# Designing a minibinder for a Myxococcia response regulator

The target is a response regulator transcription factor from Myxococcia.

Target sequence: MIARVLVIDDDEYIRRALARSLTHAGFEVTTATGSTPAMELTHLFDLVVCDYNLGSDANGADVVRHFKAQYAGHIYCAVLSGEDDPMTRNECLAAGADDVFVKPASPRELKQRLLAAALELRSVAA

Starting minibinder: MSEKEKLFDELEEALEEASKEEFKKTLKKAKKAGYGKVLEAAYYMPEVFGNEDIEEEVEELIKKL

Structure prediction before any mutation:
Amino acid sequence: MIARVLVIDDDEYIRRALARSLTHAGFEVTTATGSTPAMELTHLFDLVVCDYNLGSDANGADVVRHFKAQYAGHIYCAVLSGEDDPMTRNECLAAGADDVFVKPASPRELKQRLLAAALELRSVAA
Amino acid sequence: MSEKEKLFDELEEALEEASKEEFKKTLKKAKKAGYGKVLEAAYYMPEVFGNEDIEEEVEELIKKL
């Protein structure tokens, strides 16, 4: 197990596909259907991958803000956005997002960033 | 079981059988039907084949949407 990843997306197919891909890469994956279910989880995570649009009033930037506050910044958060829009990107970065990917995100690039983040978290903790 | 769900299940089955041909065939069905979320989800699947060729083909299909 490389790291614990929380995948947040309101679309069943995206959640299943991401979970399958990241599990194959060696991550321990937990999924959540939206912002509220994700914020209610009591498990510890190293990494968060969150869709920007979650089908509710709370978006991916709100999720990042929550987890960054809860972990005092000691968690990697990436947001997946359907729009190449500077306003959405800036909102996510201001919330504390470490990366913002425009969908469809390169699976290879996403995994590389997650692996690098996991190594950095492990290095700091040691 | 909806047509969208059946196509997604076919994609997963193609991965389990390691069949590139069935994977691409099902992708084309999903594109023709306009199931964008199935296509988007499929973008994350090809790395399980350990083969970059399918990743490029999926990306090309999605770009043509």
């Amino acid at each position: 197990m490389i790291a614990r990843v929380l995948v947040i997306d309101d679309d069943e197919y995206i959640r299943r596909a991401l979970a399958r891909s990241l599990t194959h890469a060696g991550f321990e994956v937990t999924t959540a259907t939206g912002s509220t279910p994700a914020m209610e989880l009591t498990h510890l995570f190293d990494l968060v991958v969150c869709d920007y649009n979650l089908g509710s009033d709370a978006n991916g930037a709100d999720v990042v803000r929550h987890f960054k506050a809860q972990y005092a910044g000691h968690i990697y958060c990436a947001v997946l956005s359907g729009e190449d829009d500077p306003m959405t990107r800036n909102e996510c970065l201001a919330a504390g997002a470490d990366d913002v990917f425009v969908k469809p995100a390169s699976p290879r690039e996403l995994k590389q960033r997650l692996l690098a983040a996991a190594l950095e978290l492990r290095s700091v903790a040691a | 079981m909806s047509e969208k769900e059946k196509l997604f299940d076919e994609l997963e089955e193609a991965l389990e059988e390691a069949s590139k041909e069935e994977f691409k065939k099902t992708l084309k069905k999903a594109k023709k039907a306009g199931y964008g979320k199935v296509l988007e989800a499929a973008y994350y699947m090809p790395e399980v084949f350990g083969n970059e060729d399918i990743e490029e083909e999926v990306e090309e299909l999605i770009k043509k949407l």

Every structure and outcome here comes from computational prediction, with nothing measured in an assay.

## Binder helices 1 and 3

The first candidate, F8A, trims a helix 1 phenylalanine that rests against the target's Tyr13 and Arg16. Its predicted classification is affinity-reducing. The complex cannot be modelled reliably, so the idea that the ring provides needed packing is tentative.

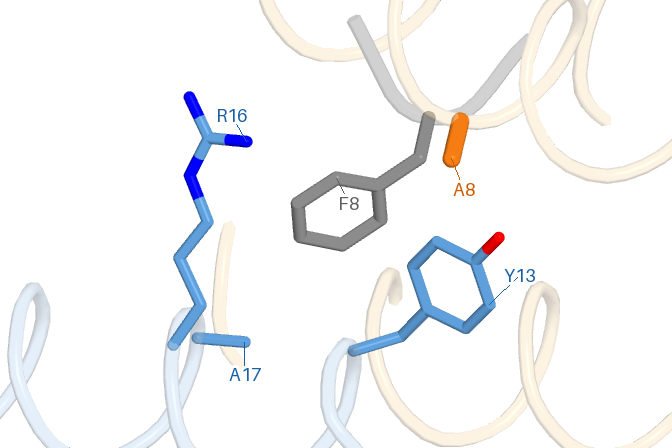
F8A beside target Tyr13, Arg16 and Ala17, with the old side chain gray, the new one orange and target residues blue. Throughout, dashed lines are the polar contacts of just the one model drawn; some don't hold up in repeat predictions, and the text doesn't count them.

A41V enlarges a helix 3 alanine lying against target Tyr13 and Ile14. This variant will presumably bind far more weakly than the parent. Its placement is uncertain, but a branched side chain may not fit where the helix comes so close.

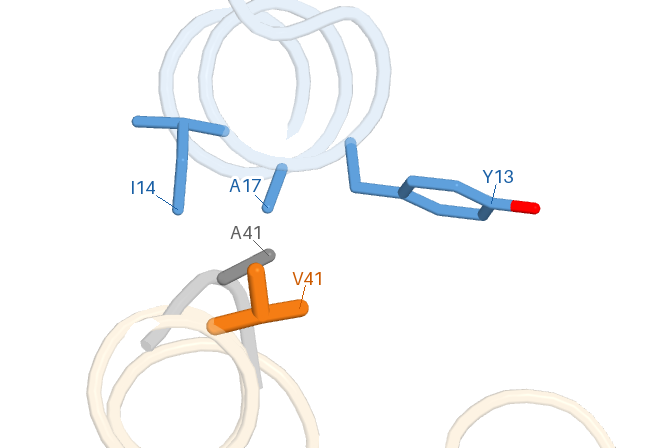
A41V with target Tyr13, Ile14 and Ala17.

E47D shortens a helix 3 glutamate that forms a salt bridge with target Lys111. The variant is modelled to engage the target about as strongly as the parent. Aspartate keeps the bridge and hydrogen-bonds to target Ser21, while binder Leu15 loses target Arg20. Either acid seems to serve, and Glu47 stays.

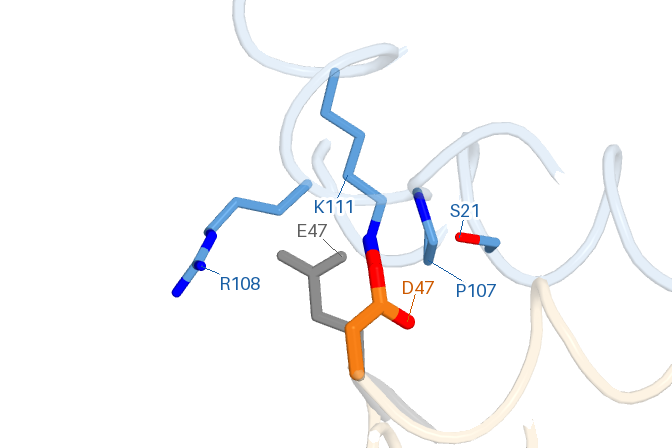
E47D with target Ser21, Pro107, Arg108 and Lys111.

E12R reverses the charge of a helix 1 glutamate that bridges target Arg16 and Arg20. The prediction classes it as affinity-reducing. Both bridges disappear, the new arginine lies against the like-charged Arg20, and binder Leu15, Met45 and Glu47 lose packing. Binder Glu5 pairs with Arg16 instead, apparently without making up the loss.

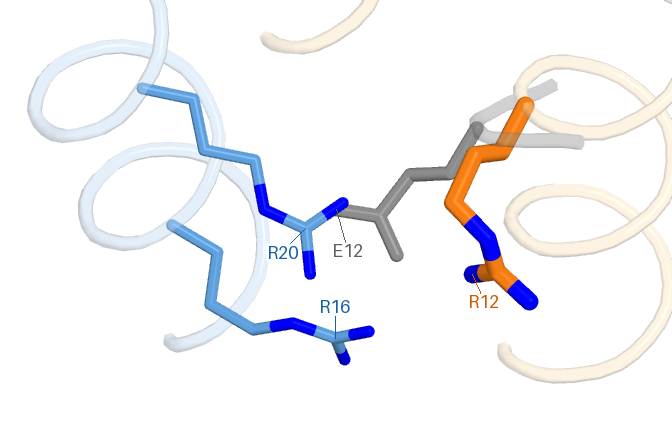
E12R with target Arg16 and Arg20.

F8I puts isoleucine in place of the ring against target Tyr13 and Arg16. We can expect weaker binding than the parent's. Again there is no trustworthy arrangement to inspect, though the two substitutions together hint that Phe8's broad, flat shape matters.

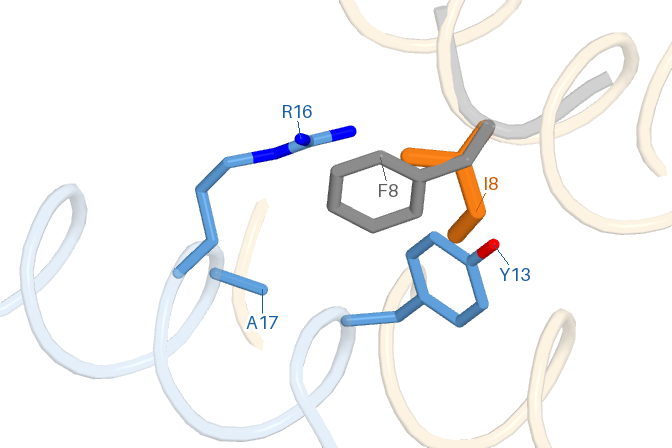
F8I with target Tyr13, Arg16 and Ala17.

P46S replaces a helix 3 proline that has no consistent contact with the target. The variant is predicted to engage far more strongly and becomes the parent. Serine only grazes target Pro107, but its neighbours shift: binder Lys37 and Tyr44 reach target Ile14 as Ala41 leaves it, and Met45 reaches Arg20. Perhaps a small residue without proline's backbone constraint lets the helix settle better.

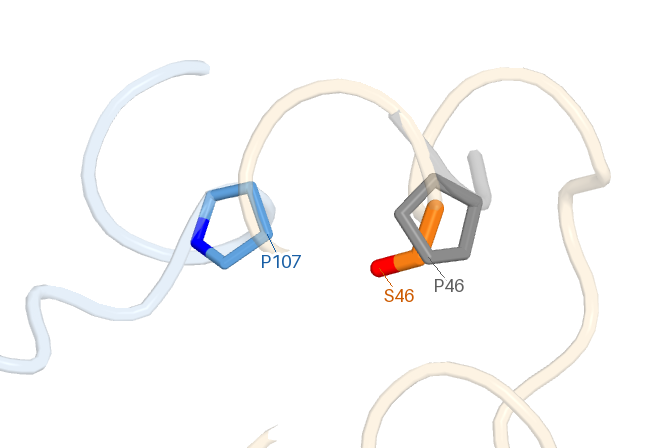
P46S with target Pro107.

V48I extends a helix 3 valine that touches target Ser21 and His24. It is computed to be affinity-enhancing and is carried forward. Isoleucine keeps those contacts and also reaches target Arg20, probably by filling a little spare room.

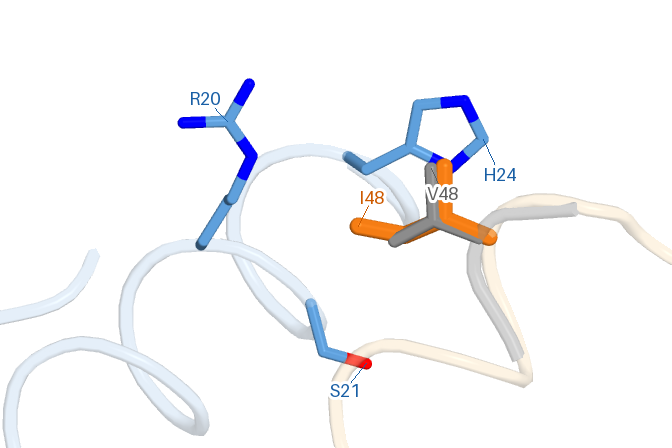
V48I with target Arg20, Ser21 and His24.

E12L swaps the acid between target Arg16 and Arg20 for a nonpolar side chain. Binding will presumably be weaker than the parent's. Leucine merely brushes the arginines. Since both a positive and a neutral replacement lose ground, the negative charge is probably what counts.

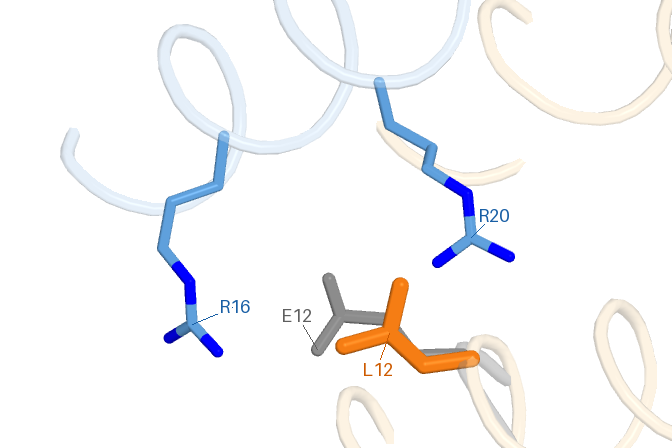
E12L with target Arg16 and Arg20.

Y44W enlarges a helix 3 tyrosine that nestles against target Ile14, Ala17 and Leu18, with a backbone hydrogen bond to Ser21. The modelled variant engages less strongly than the parent. Tryptophan gives up Ile14, keeps the rest and reaches target Leu80, Ala105, Pro107 and Leu110. The larger ring may fit this nonpolar hollow less comfortably despite touching more of it.

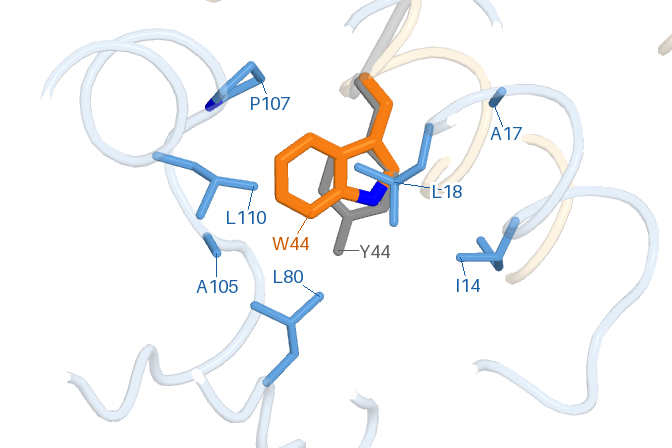
Y44W with target Ile14, Ala17, Leu18, Leu80, Ala105, Pro107 and Leu110.

## Binder helix 4

E57Y changes a helix 4 glutamate that makes no lasting target contact. Its predicted classification is affinity-neutral. Tyrosine also stays clear of the target, which likely explains the indifference, and the parent is unchanged.

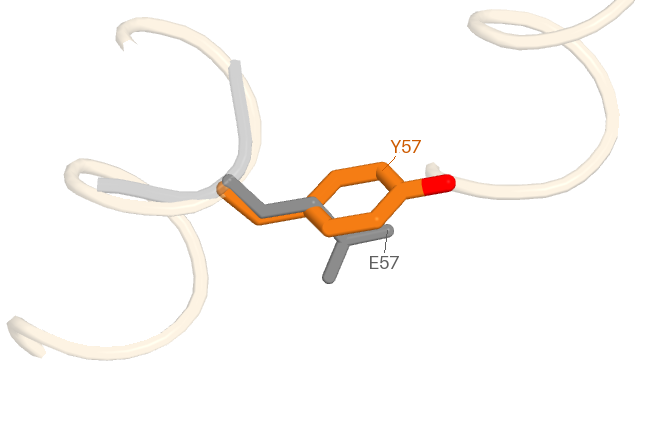
E57Y, with no target residue near enough to draw.

E59P replaces a helix 4 glutamate that just skims target Pro104. This variant is expected to bind more weakly than the parent. Proline loses that contact, and binder Glu52 loses its packing and salt bridge with target Arg108, although Tyr44 gains Ala105. Lacking a backbone NH, proline may distort the helix that positions Glu52.

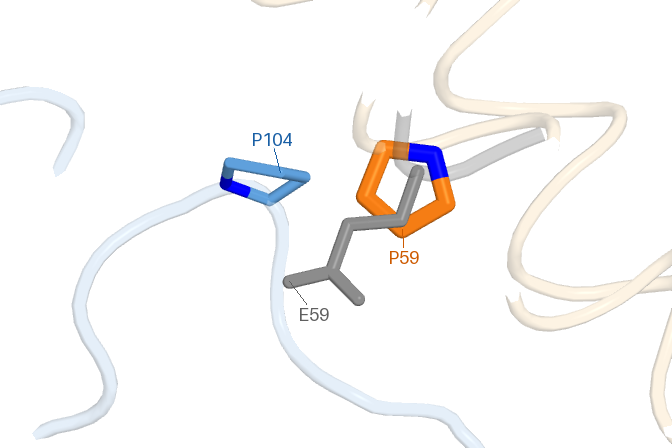
E59P with target Pro104.

## Helix 3 and the flanking salt bridges

E16D/Y44L/S46G changes the helix 1 glutamate paired with target Arg20, the tyrosine against Ile14, Ala17 and Leu18, and the serine near Pro107. The variant is modelled to engage far less strongly than the parent. Asp16 and Leu44 keep their predecessors' partners, while Gly46 loses Pro107, so the contacts explain little. Lost ring bulk or a floppier helix could contribute, but neither is isolated.

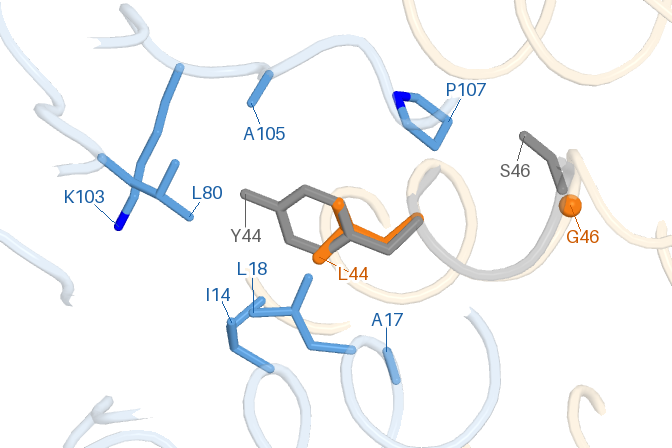
Y44L and S46G with target residues including Ile14, Ala17, Leu18 and Pro107.

S46N alone enlarges the serine that grazes target Pro107. The prediction is strongly affinity-reducing. Asparagine has no persistent target contact, and binder Ile48 loses target Ser21 while Glu55 gains Pro107. Simply removing proline therefore seems insufficient: serine may suit the local helix geometry in a way the contacts do not reveal.

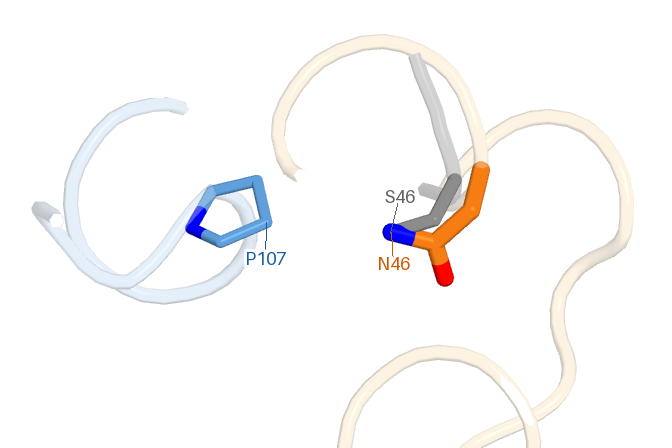
S46N with target Pro107.

K4L/E40H/E47K replaces a helix 1 lysine against target Tyr13 and two helix 3 acids. Glu40 touches target Ile14 and bridges Lys103, while Glu47 touches Pro107 and Arg108 and bridges Lys111. The variant will presumably bind far more weakly than the parent.

Leu4 loses Tyr13, His40 touches only Pro104, and Lys47 sits near the like-charged Arg108. Binder Asp9 and Glu16 also lose their bridges, though Lys37 gains one with target Asp11. A poorer charge match is plausible, but no single substitution can be blamed.

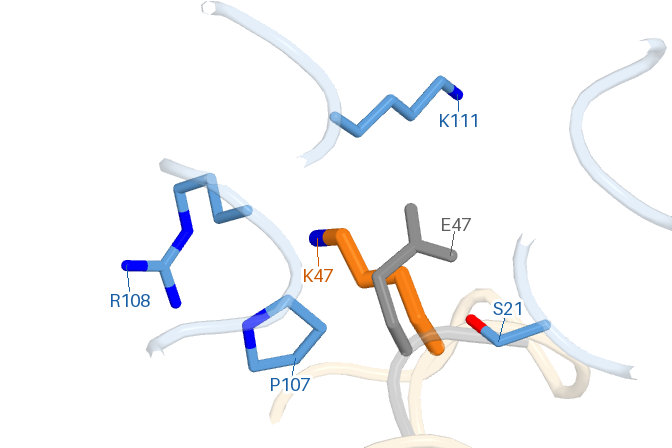
E47K with target Ser21, Pro107, Arg108 and Lys111.

E16D/E47V/E57Y alters the acid paired with target Arg20, the acid contacting Pro107, Arg108 and Lys111, and the noncontacting Glu57. It is predicted to engage more strongly and becomes the parent.

Asp16 keeps its bridge, Val47 lies against Pro107 and Arg108 without reaching Lys111, and Tyr57 remains off the target. Binder Tyr44 loses target Ala17, and Met45 loses Arg20. E57Y was neutral alone, which points toward the other substitutions without separating them. The Lys111 bridge appears dispensable in this combination.

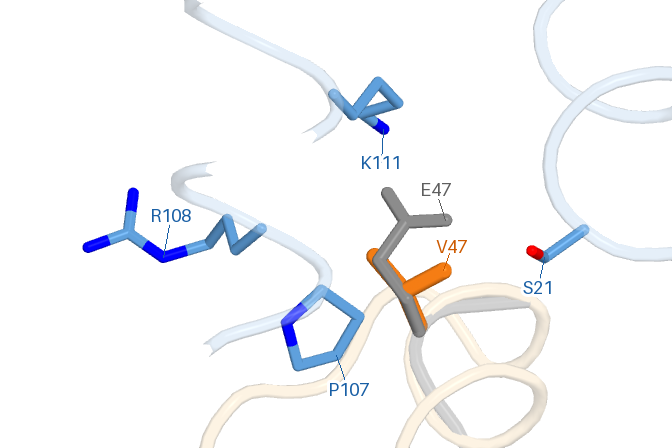
E47V with target Ser21, Pro107, Arg108 and Lys111.

## The edges of the interface

V38L lengthens a helix 3 valine with no regular target contact. It is computed to be affinity-neutral, so Val38 stays. Leucine reaches target Tyr13 and binder Ala41 regains Ile14, but Lys37 loses Ile14 and Val47 loses Arg108. These changes may simply cancel.

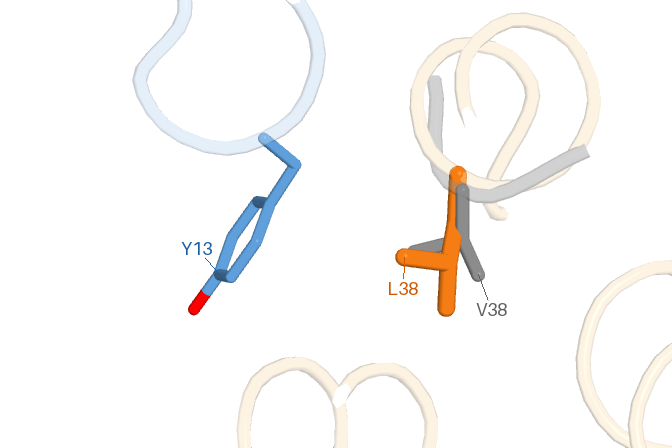
V38L with target Tyr13.

E55S shrinks a helix 4 glutamate resting against target Arg108. Binding is expected to be on par with the parent, which is retained. Serine lightly touches target Pro107, and binder Val47 loses Arg108. Glu55 has no salt bridge in this parent, which may be why it is easily replaced.

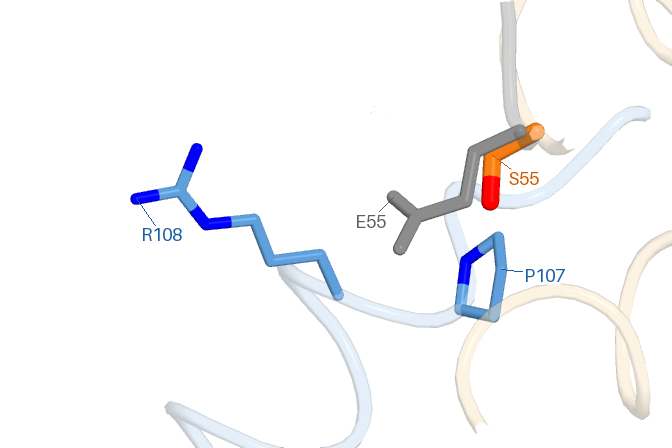
E55S with target Pro107 and Arg108.

## The nonpolar centre

K4N/Y43Q/Y44F changes the lysine against target Tyr13 and both helix 3 tyrosines. Tyr43 covers the target loop from Pro104 to Ser106, plus Pro107, while Tyr44 contacts Ile14, Leu18 and Ser21. The modelled variant engages far less strongly than the parent.

Asn4 still touches Tyr13, and Phe44 keeps the tyrosine's contacts while adding Leu80, Pro107 and Leu110. Gln43 retains Pro107 and hydrogen-bonds to the Ala105 backbone but covers less of the loop. That lost coverage or the missing Tyr44 hydroxyl could matter, though their effects cannot be separated.

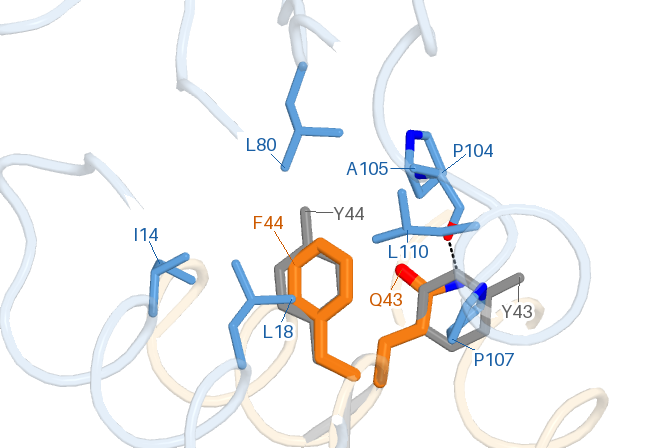
Y43Q and Y44F with target residues including Ile14, Leu18, Pro104, Ala105 and Pro107.

L15K/A41V/M45V replaces binder residues touching target Arg20, Tyr13 and Ala17, respectively. Its predicted classification is strongly affinity-reducing. Val41 meets Tyr13, Ile14 and Ala17, while Lys15 only skims Arg20 and Val45 skims Ala17 and Arg20. Despite some new contacts elsewhere, binder Lys4 and Glu5 lose Tyr13, and Phe8 loses Arg16. Crowding by Val41 would fit its earlier solo result, but the other substitutions may contribute.

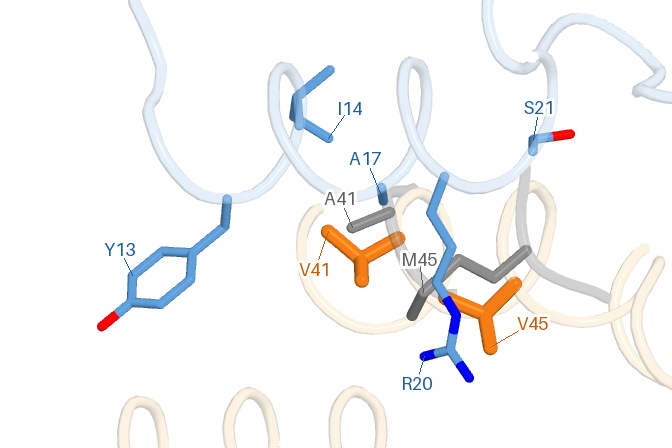
A41V and M45V with target Tyr13, Ile14, Ala17, Arg20 and Ser21.

## What this target wants from a binder

The best design carries E16D/P46S/E47V/V48I/E57Y. It is predicted to bind far more strongly than the starting minibinder, with a confidently modelled interface.

Final sequence: MSEKEKLFDELEEALDEASKEEFKKTLKKAKKAGYGKVLEAAYYMSVIFGNEDIEEYVEELIKKL

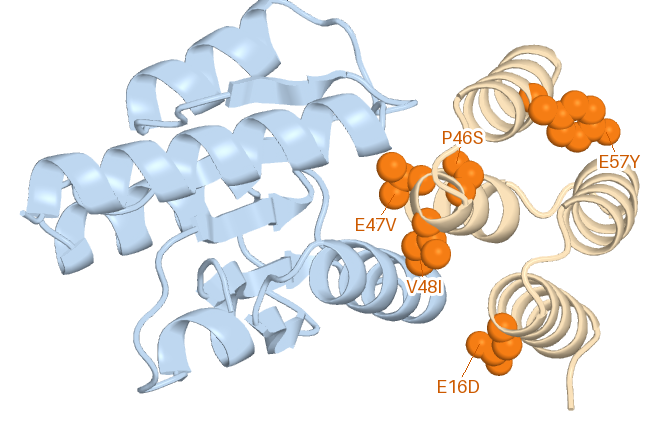
The final complex, with the target pale blue, the binder pale orange and side chains that differ from the start as orange spheres.

Along the target helix running from Tyr13 to His24, the predictions favor closely fitted packing: binder Phe8 against Tyr13 and Arg16, a small Ala41 beside Tyr13, Tyr44 against Ile14 and Leu18, and Ile48 reaching Arg20, Ser21 and His24. They also favor an acid at binder position 12, between the two arginines.

On the other side of the interface, the predictions favor serine at binder position 46, the largest single gain despite its minimal contact. Valine can serve at 47 in the combination tested. The best design also keeps Tyr43 over the target's Pro104 loop and salt bridges from Asp9 to Arg16, Asp16 to Arg20, Glu40 to Lys103 and Glu52 to Arg108, although their individual contributions are untested. Binder positions 38, 55 and 57 tolerate the substitutions tried.

The predictions argue against losing the ring at 8 or the negative charge at 12, adding bulk at 41 or 44, placing asparagine at 46, and putting proline at 46 or 59. Extra contacts alone are a poor guide here, since fit and charge appear to matter more.